Interviewer: A phenylalanine ring sits among the strands of this site, with small greasy side chains and charged ones around it. The target is a SnoaL-like domain-containing protein from unclassified Gammaproteobacteria.

Its sequence is: MKSIVVFFLIGLVSASTWAEDSQNIKELYKRWAEAVEEADIDSYVSVLHPQVKLMPPQSDPFEGKEQYRKFLEPVFSSAVYRIDVEVEPEIELIGDVALAEYEYVIHIDLKDGKDSIDQEGALTASRNHNVYFDVLVRGSSGKWEVYRHTWRSK

The starting minibinder is: GHDDDDDDSDGQILLLMMLIMQVLDDAAANSPPPPGDDDDDSEQREELIIKVLDLLMELQRLLSSSDDEEDEEAFQEVRGDVRARLRRLVAS

How do they meet?

Designer: The binder lays its second and third helices across those strands. Every structure and outcome here is computed, and none is a laboratory measurement.

Interviewer: What does phenylalanine in place of the binder's Leu86 do?

Designer: Leu86, on helix 3, rests against target Ile94. The substitution is predicted to be severely damaging. No reliable pose emerges, perhaps because the ring is too bulky. The start remains our working design.

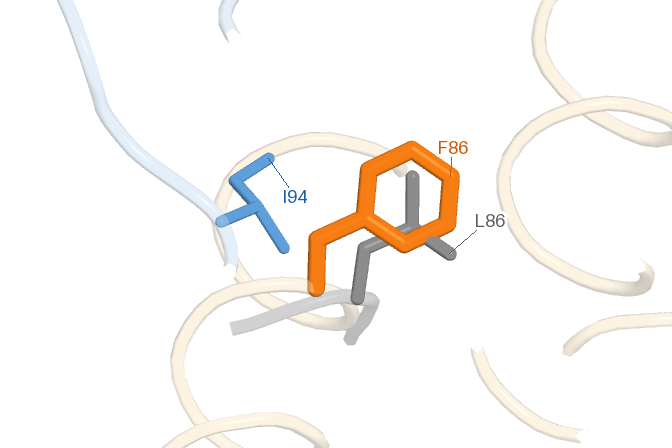
Phenylalanine in place of Leu86 near target Ile94, with the old side chain gray, the new one orange and target residues blue. These views use one predicted model apiece and draw its polar contacts as dashes; only those that persist from model to model count as bonds in the text.

Interviewer: And lysine in place of Arg45, with phenylalanine in place of Gln60?

Designer: Both sit on helix 2. Arg45 has no lasting contact, while Gln60 grazes target Phe133, Thr150 and Arg152. The modelled interaction gets much stronger, and the working design takes both. Lys45 stays unengaged, but Phe60 nestles against target Val131, Phe133, Thr150, Trp151 and Arg152, with a backbone hydrogen bond to Arg152. The ring probably fills an underused surface, though neither substitution appears alone.

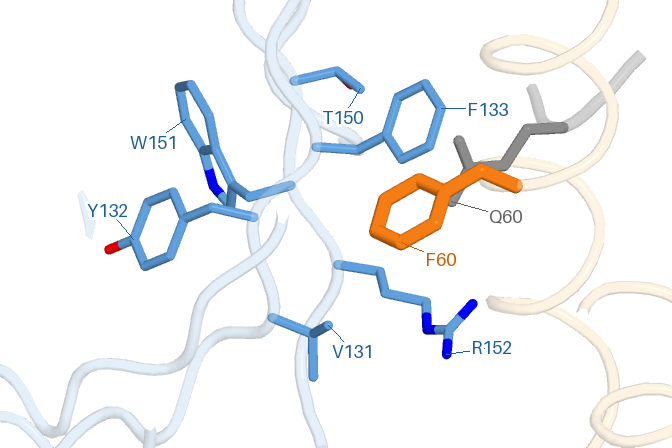
Phenylalanine in place of Gln60, with target Val131, Phe133, Thr150, Trp151 and Arg152.

Interviewer: What about alanine in place of Leu63?

Designer: This helix 2 leucine leans on target Arg152. The modelled interaction gets weaker, so leucine stays. Alanine loses the contact, presumably being too short to cover the arginine's hydrocarbon stem.

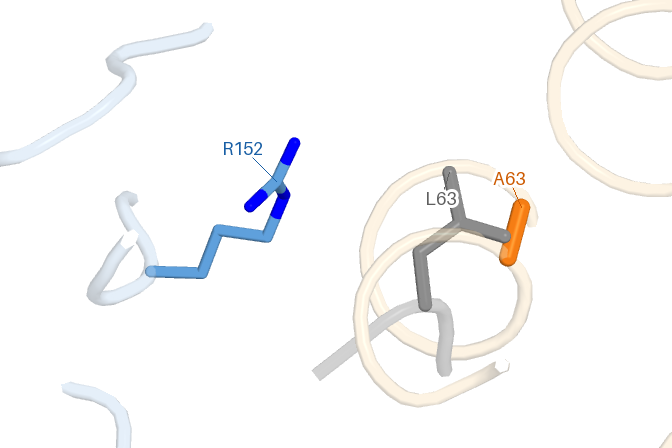
Alanine in place of Leu63, with target Arg152.

Interviewer: Alanine in place of Asp54, and leucine in place of Asp71?

Designer: Asp54, on helix 2, forms a salt bridge with target Arg148, while Asp71 has no steady partner. The pair is predicted to be tolerated, without displacing the working design. Neither new residue holds a contact, so the bridge seems dispensable, although binder Ile50 gains packing that may compensate.

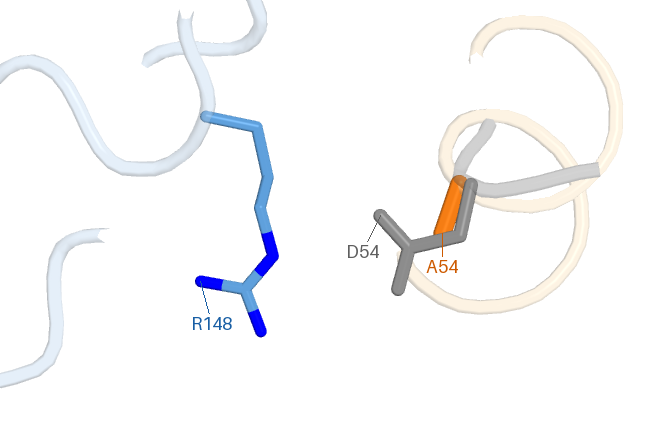
Alanine in place of Asp54, with target Arg148.

Interviewer: Suppose we put phenylalanine in place of Ile49 and aspartate in place of Gln76.

Designer: Ile49, on helix 2, meets target Ile94 and Val97; Gln76 has no steady contact. The modelled interaction gets far weaker, and both are dropped. Phe49 touches the same residues and Asp76 none, so the contacts offer no explanation. The ring may simply fit less well.

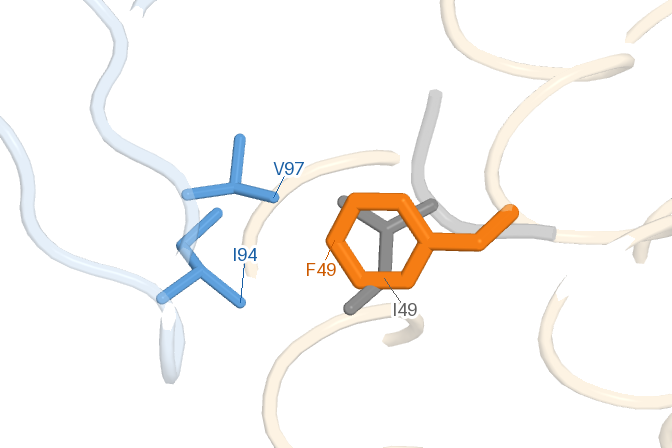
Phenylalanine in place of Ile49, with target Ile94 and Val97.

Interviewer: And glutamine in place of Ile49, with lysine in place of Arg87?

Designer: Ile49 has that same greasy patch, and Arg87, on helix 3, hydrogen-bonds to the backbone of target Leu93. This variant is predicted to be very damaging and is set aside. Gln49 keeps Val97 but trades packing on Ile94 for a hydrogen bond to its backbone, while Lys87 touches Ile94 and pairs with target Glu92. Polarity on a hydrophobic patch is a plausible cost, though either substitution could contribute.

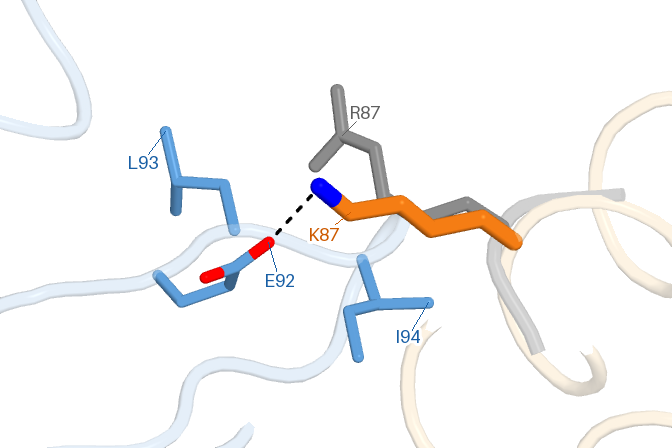
Lysine in place of Arg87, with target Glu92, Leu93 and Ile94.

Interviewer: How does glutamine in place of Arg83 fare?

Designer: Arg83 reaches from helix 3 to a salt bridge with target Glu92. The modelled interaction is essentially unchanged, and arginine stays. Gln83 lies against target Glu92 and Leu99, suggesting that packing can stand in for charge here.

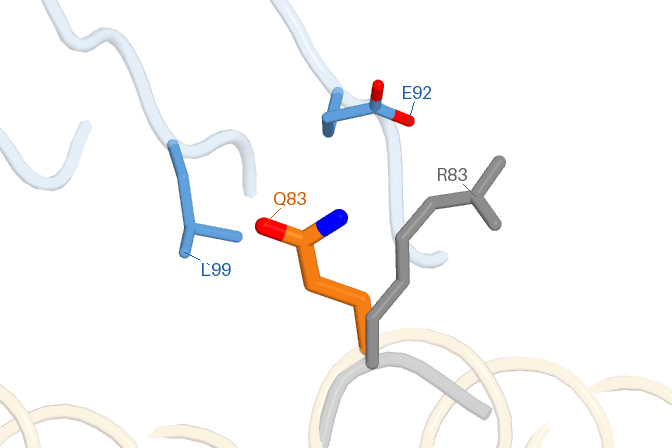
Glutamine in place of Arg83, with target Glu92 and Leu99.

Interviewer: Take glutamine in place of Met21, arginine in place of Glu46, alanine in place of Met57 and glycine in place of Ser65.

Designer: Met21 and Ser65 have no steady contacts. On helix 2, Glu46 touches target Val97, and Met57 spreads over target Met55, Phe133, Val135 and Arg148 through Thr150. The set is predicted to be advantageous and joins the working design. Arg46 hydrogen-bonds to the backbone of target Arg138, Ala57 touches only Phe133, and Gln21 and Gly65 remain unengaged. Binder Ile50 gains target Val97 and Val137. The helix may settle better, but no single substitution can take the credit.

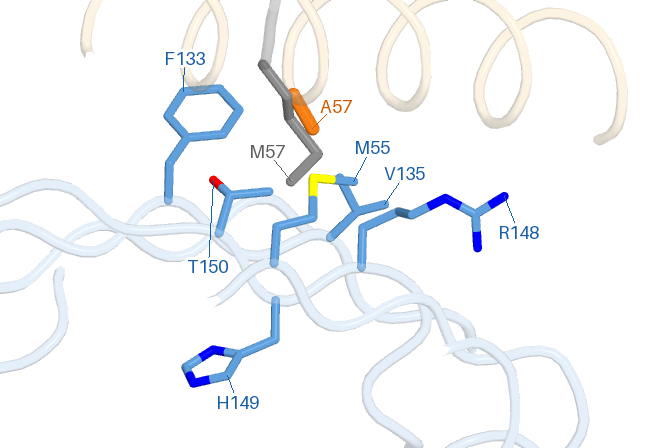
Alanine in place of Met57, with target Met55, Phe133, Val135 and Arg148 through Thr150.

Interviewer: What happens with arginine in place of Leu53 and methionine in place of Arg79?

Designer: Leu53, on helix 2, covers target Val97 and Val135, and Arg79, on helix 3, pairs with target Glu101. The change is predicted to be severely damaging, so neither is kept. No dependable pose remains. Burying a charge among valines could be responsible, as could losing the salt bridge.

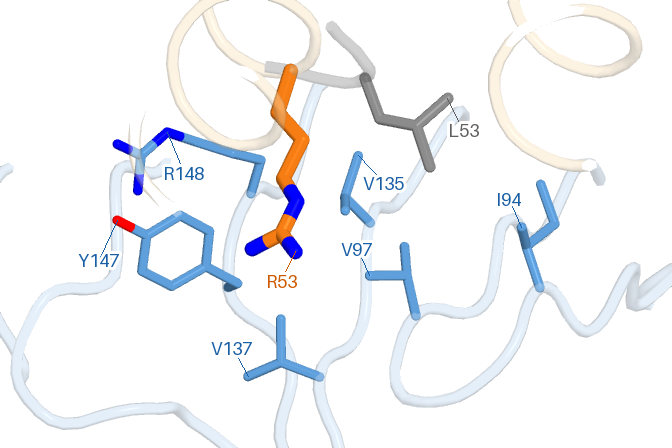
Arginine in place of Leu53, with target Ile94, Val97, Val135 and Val137.

Interviewer: Methionine in place of Ile49?

Designer: The isoleucine spans target Ile94 and Val97. The modelled interaction gets weaker, and Ile49 stays. Methionine reaches only Val97, which binder Ile50 now loses. Taken with the phenylalanine and glutamine variants, this suggests a preference for a compact, branched hydrophobe.

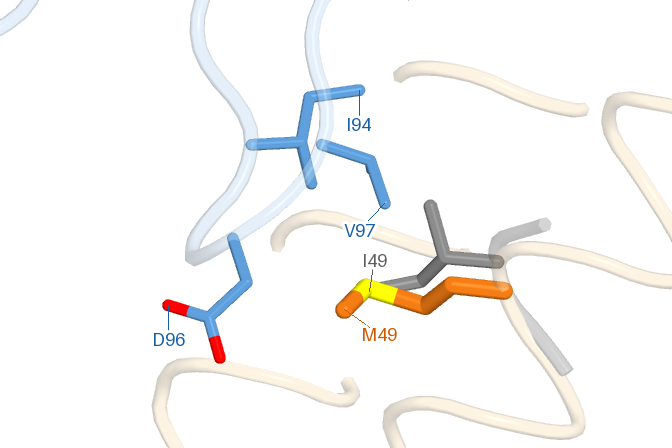
Methionine in place of Ile49, with target Ile94, Asp96 and Val97.

Interviewer: Glutamine in place of Arg46, together with tyrosine in place of Phe75?

Designer: Arg46 bonds to the backbone of target Arg138, and Phe75, on helix 3, meets target Phe133. These are predicted to be tolerated, leaving the working design as it is. Both new side chains only brush the target, so neither original contact looks essential.

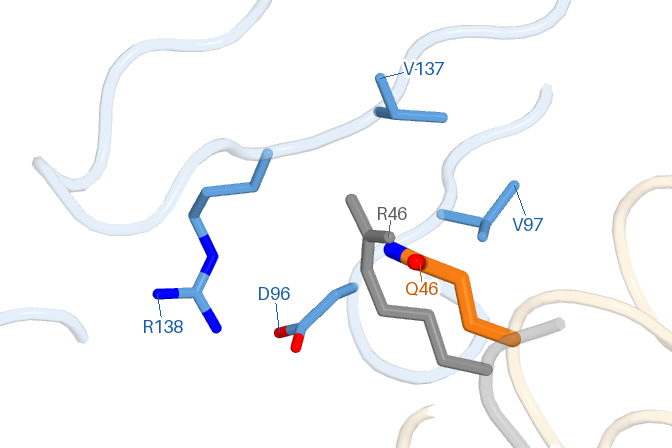
Glutamine in place of Arg46, with target Asp96, Val97, Val137 and Arg138.

Interviewer: And phenylalanine in place of Leu56?

Designer: Leu56, on helix 2, also sits against target Phe133. The substitution is predicted to be damaging and is discarded. The new ring keeps that contact, but binder Phe75 loses it, which suggests crowding.

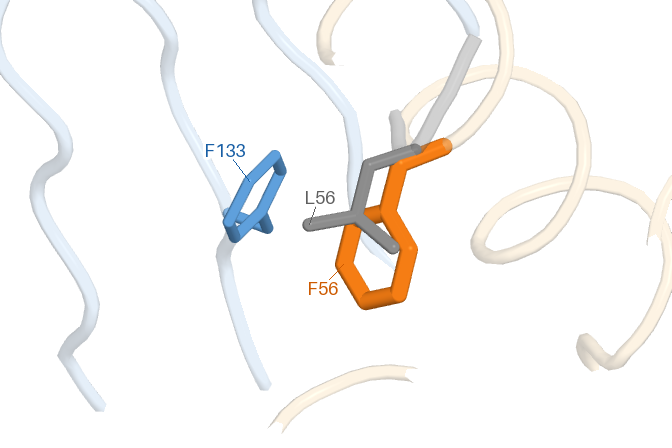
Phenylalanine in place of Leu56, with target Phe133.

Interviewer: What of glutamate in place of Ala57 and threonine in place of Phe75?

Designer: Both old residues touch target Phe133. The modelled interaction gets much weaker, so both remain. Glu57 reaches target Phe133, Val135 and Arg148 without a salt bridge, and Thr75 loses contact. A poorly compensated charge and a missing ring may each contribute.

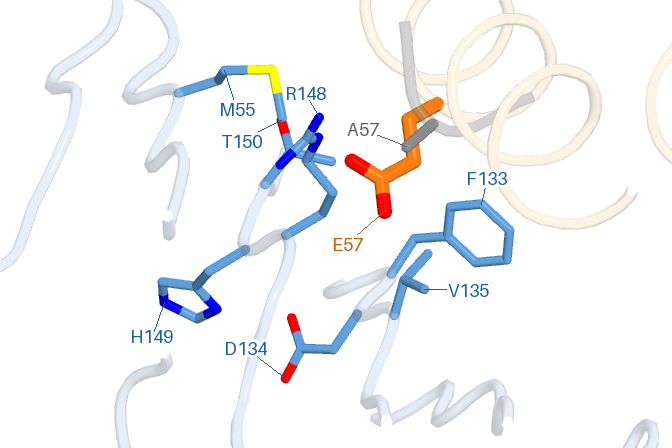
Glutamate in place of Ala57, with target Met55, Phe133, Val135 and Arg148.

Interviewer: Lysine in place of Leu63, with aspartate in place of Glu72?

Designer: Leu63 leans on target Arg152, and Glu72 forms a salt bridge with it from helix 3. The modelled interaction gets weaker, and we keep neither substitution. Lys63 has no lasting contact and Asp72 hardly reaches the arginine, plausibly through like charge and shorter reach respectively.

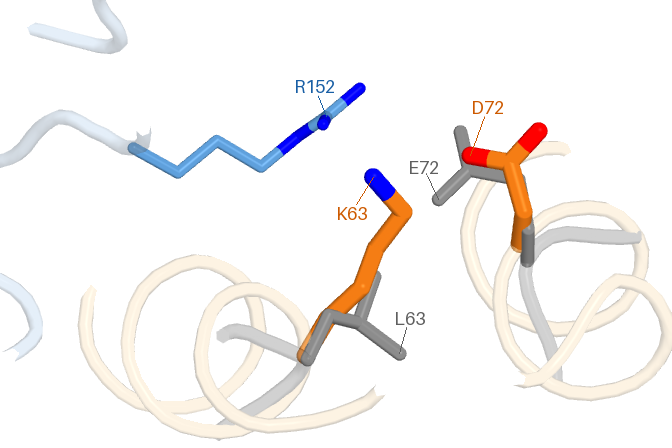
Aspartate in place of Glu72 and lysine in place of Leu63, with target Arg152.

Interviewer: How about glycine in place of Ala57?

Designer: Alanine touches only target Phe133. Glycine is predicted to be tolerated, though it is not adopted. It skims target Phe133 and Thr150, so this position apparently needs little side chain.

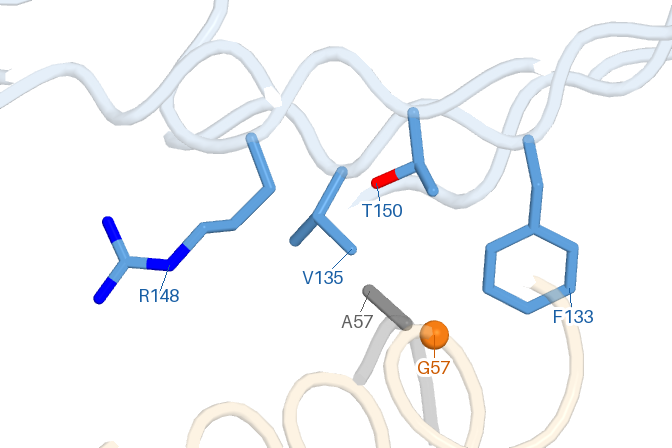
Glycine in place of Ala57, with target Phe133, Val135, Arg148 and Thr150.

Interviewer: Asparagine in place of Arg61?

Designer: Arg61, on helix 2, lies against target Met55. The modelled interaction gets stronger, and Asn61 enters the working design. It keeps that packing and hydrogen-bonds to target Thr150 and the backbones of Met55 and Pro56. Binder Glu58 and Ser64 gain contacts too. A short amide seems well matched to this junction of strand and loop.

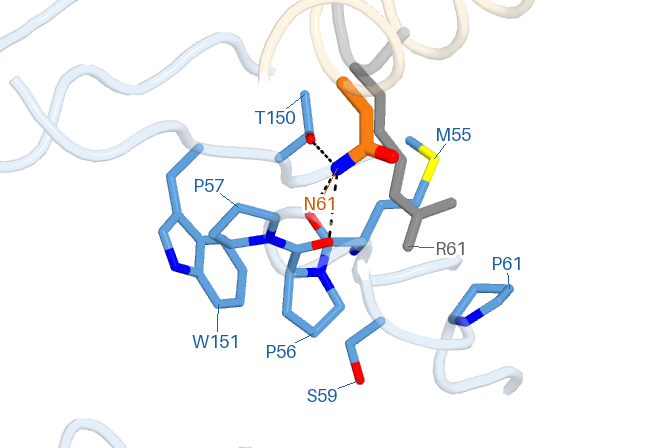
Asparagine in place of Arg61, with target Met55, Pro56, Pro57 and Thr150.

Interviewer: Consider lysine in place of Arg46, phenylalanine in place of Asp54, tyrosine in place of Leu56 and valine in place of Arg79.

Designer: The old residues contact target Arg138, Arg148, Phe133 and Glu101 respectively. The combination is predicted to be severely damaging and is rejected. With no trustworthy pose the cause is uncertain, but two salt bridges go, and a ring at 56 may again crowd its neighbours.

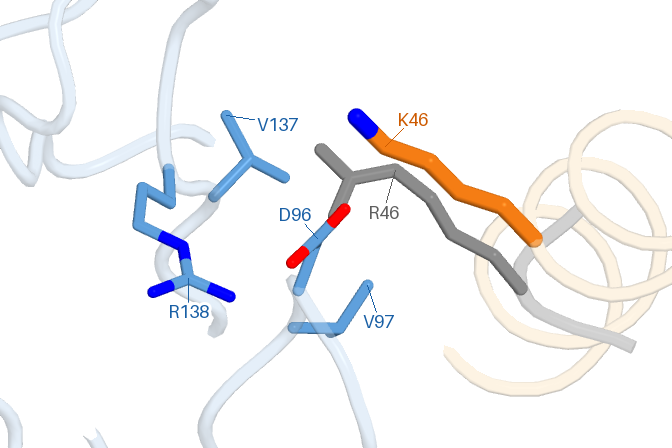
Lysine in place of Arg46, with target Asp96, Val97, Val137 and Arg138.

Interviewer: And alanine in place of Ile50, with valine in place of Leu63?

Designer: Ile50, on helix 2, covers target Val97, Val137 and Tyr147, while Leu63 now just grazes Arg152. The modelled interaction gets weaker, so the working design stands. Ala50 scarcely meets Val97, Val63 has no steady contact, and binder Ser64 lets go of the target loop. Both replacements are probably too short.

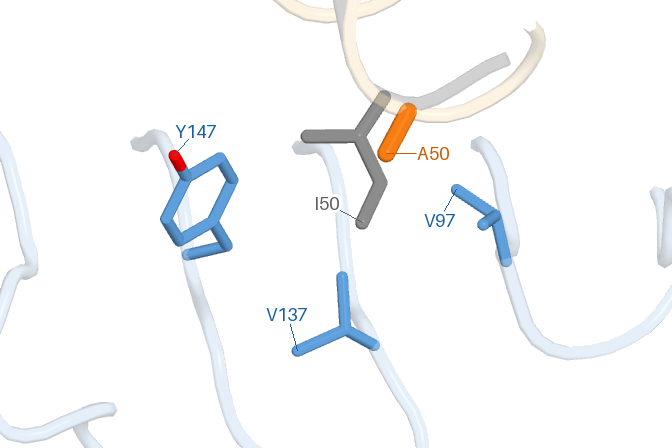
Alanine in place of Ile50, with target Val97, Val137 and Tyr147.

Interviewer: Which design comes out best?

Designer: The one carrying Gln21, Lys45, Arg46, Ala57, Phe60, Asn61 and Gly65. Its modelled interaction is much stronger than the start's, with a confidently predicted interface.

Its sequence is: GHDDDDDDSDGQILLLMMLIQQVLDDAAANSPPPPGDDDDDSEQKRELIIKVLDLLAELFNLLSGSDDEEDEEAFQEVRGDVRARLRRLVAS

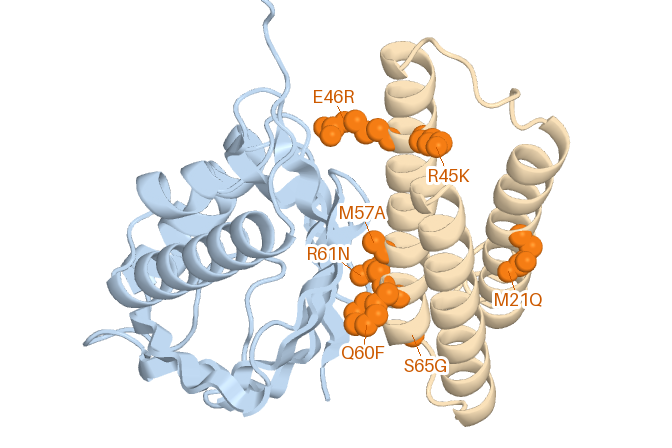
The final complex, with the target pale blue, the binder pale orange and side chains that differ from the start as orange spheres.

Interviewer: So what does this target want from a binder?

Designer: The predictions favor branched hydrophobes at binder positions 49, 50, 53 and 86, over the target patch around Ile94, Val97, Val135 and Val137. Around target Phe133 they favor a ring at 60, leucine at 56 and a small residue at 57. Asn61 supplies hydrogen bonds beside the target loop, and Leu63 and Glu72 suit target Arg152. The salt bridges from Asp54 and Arg83 look optional, while that from Arg79 is only ever removed alongside other changes, in variants that fare badly. The predictions argue against rings at 49, 56 or 86, charges at 53 or 57, and shortening 50 or 63, though several of those warnings rest on combined substitutions.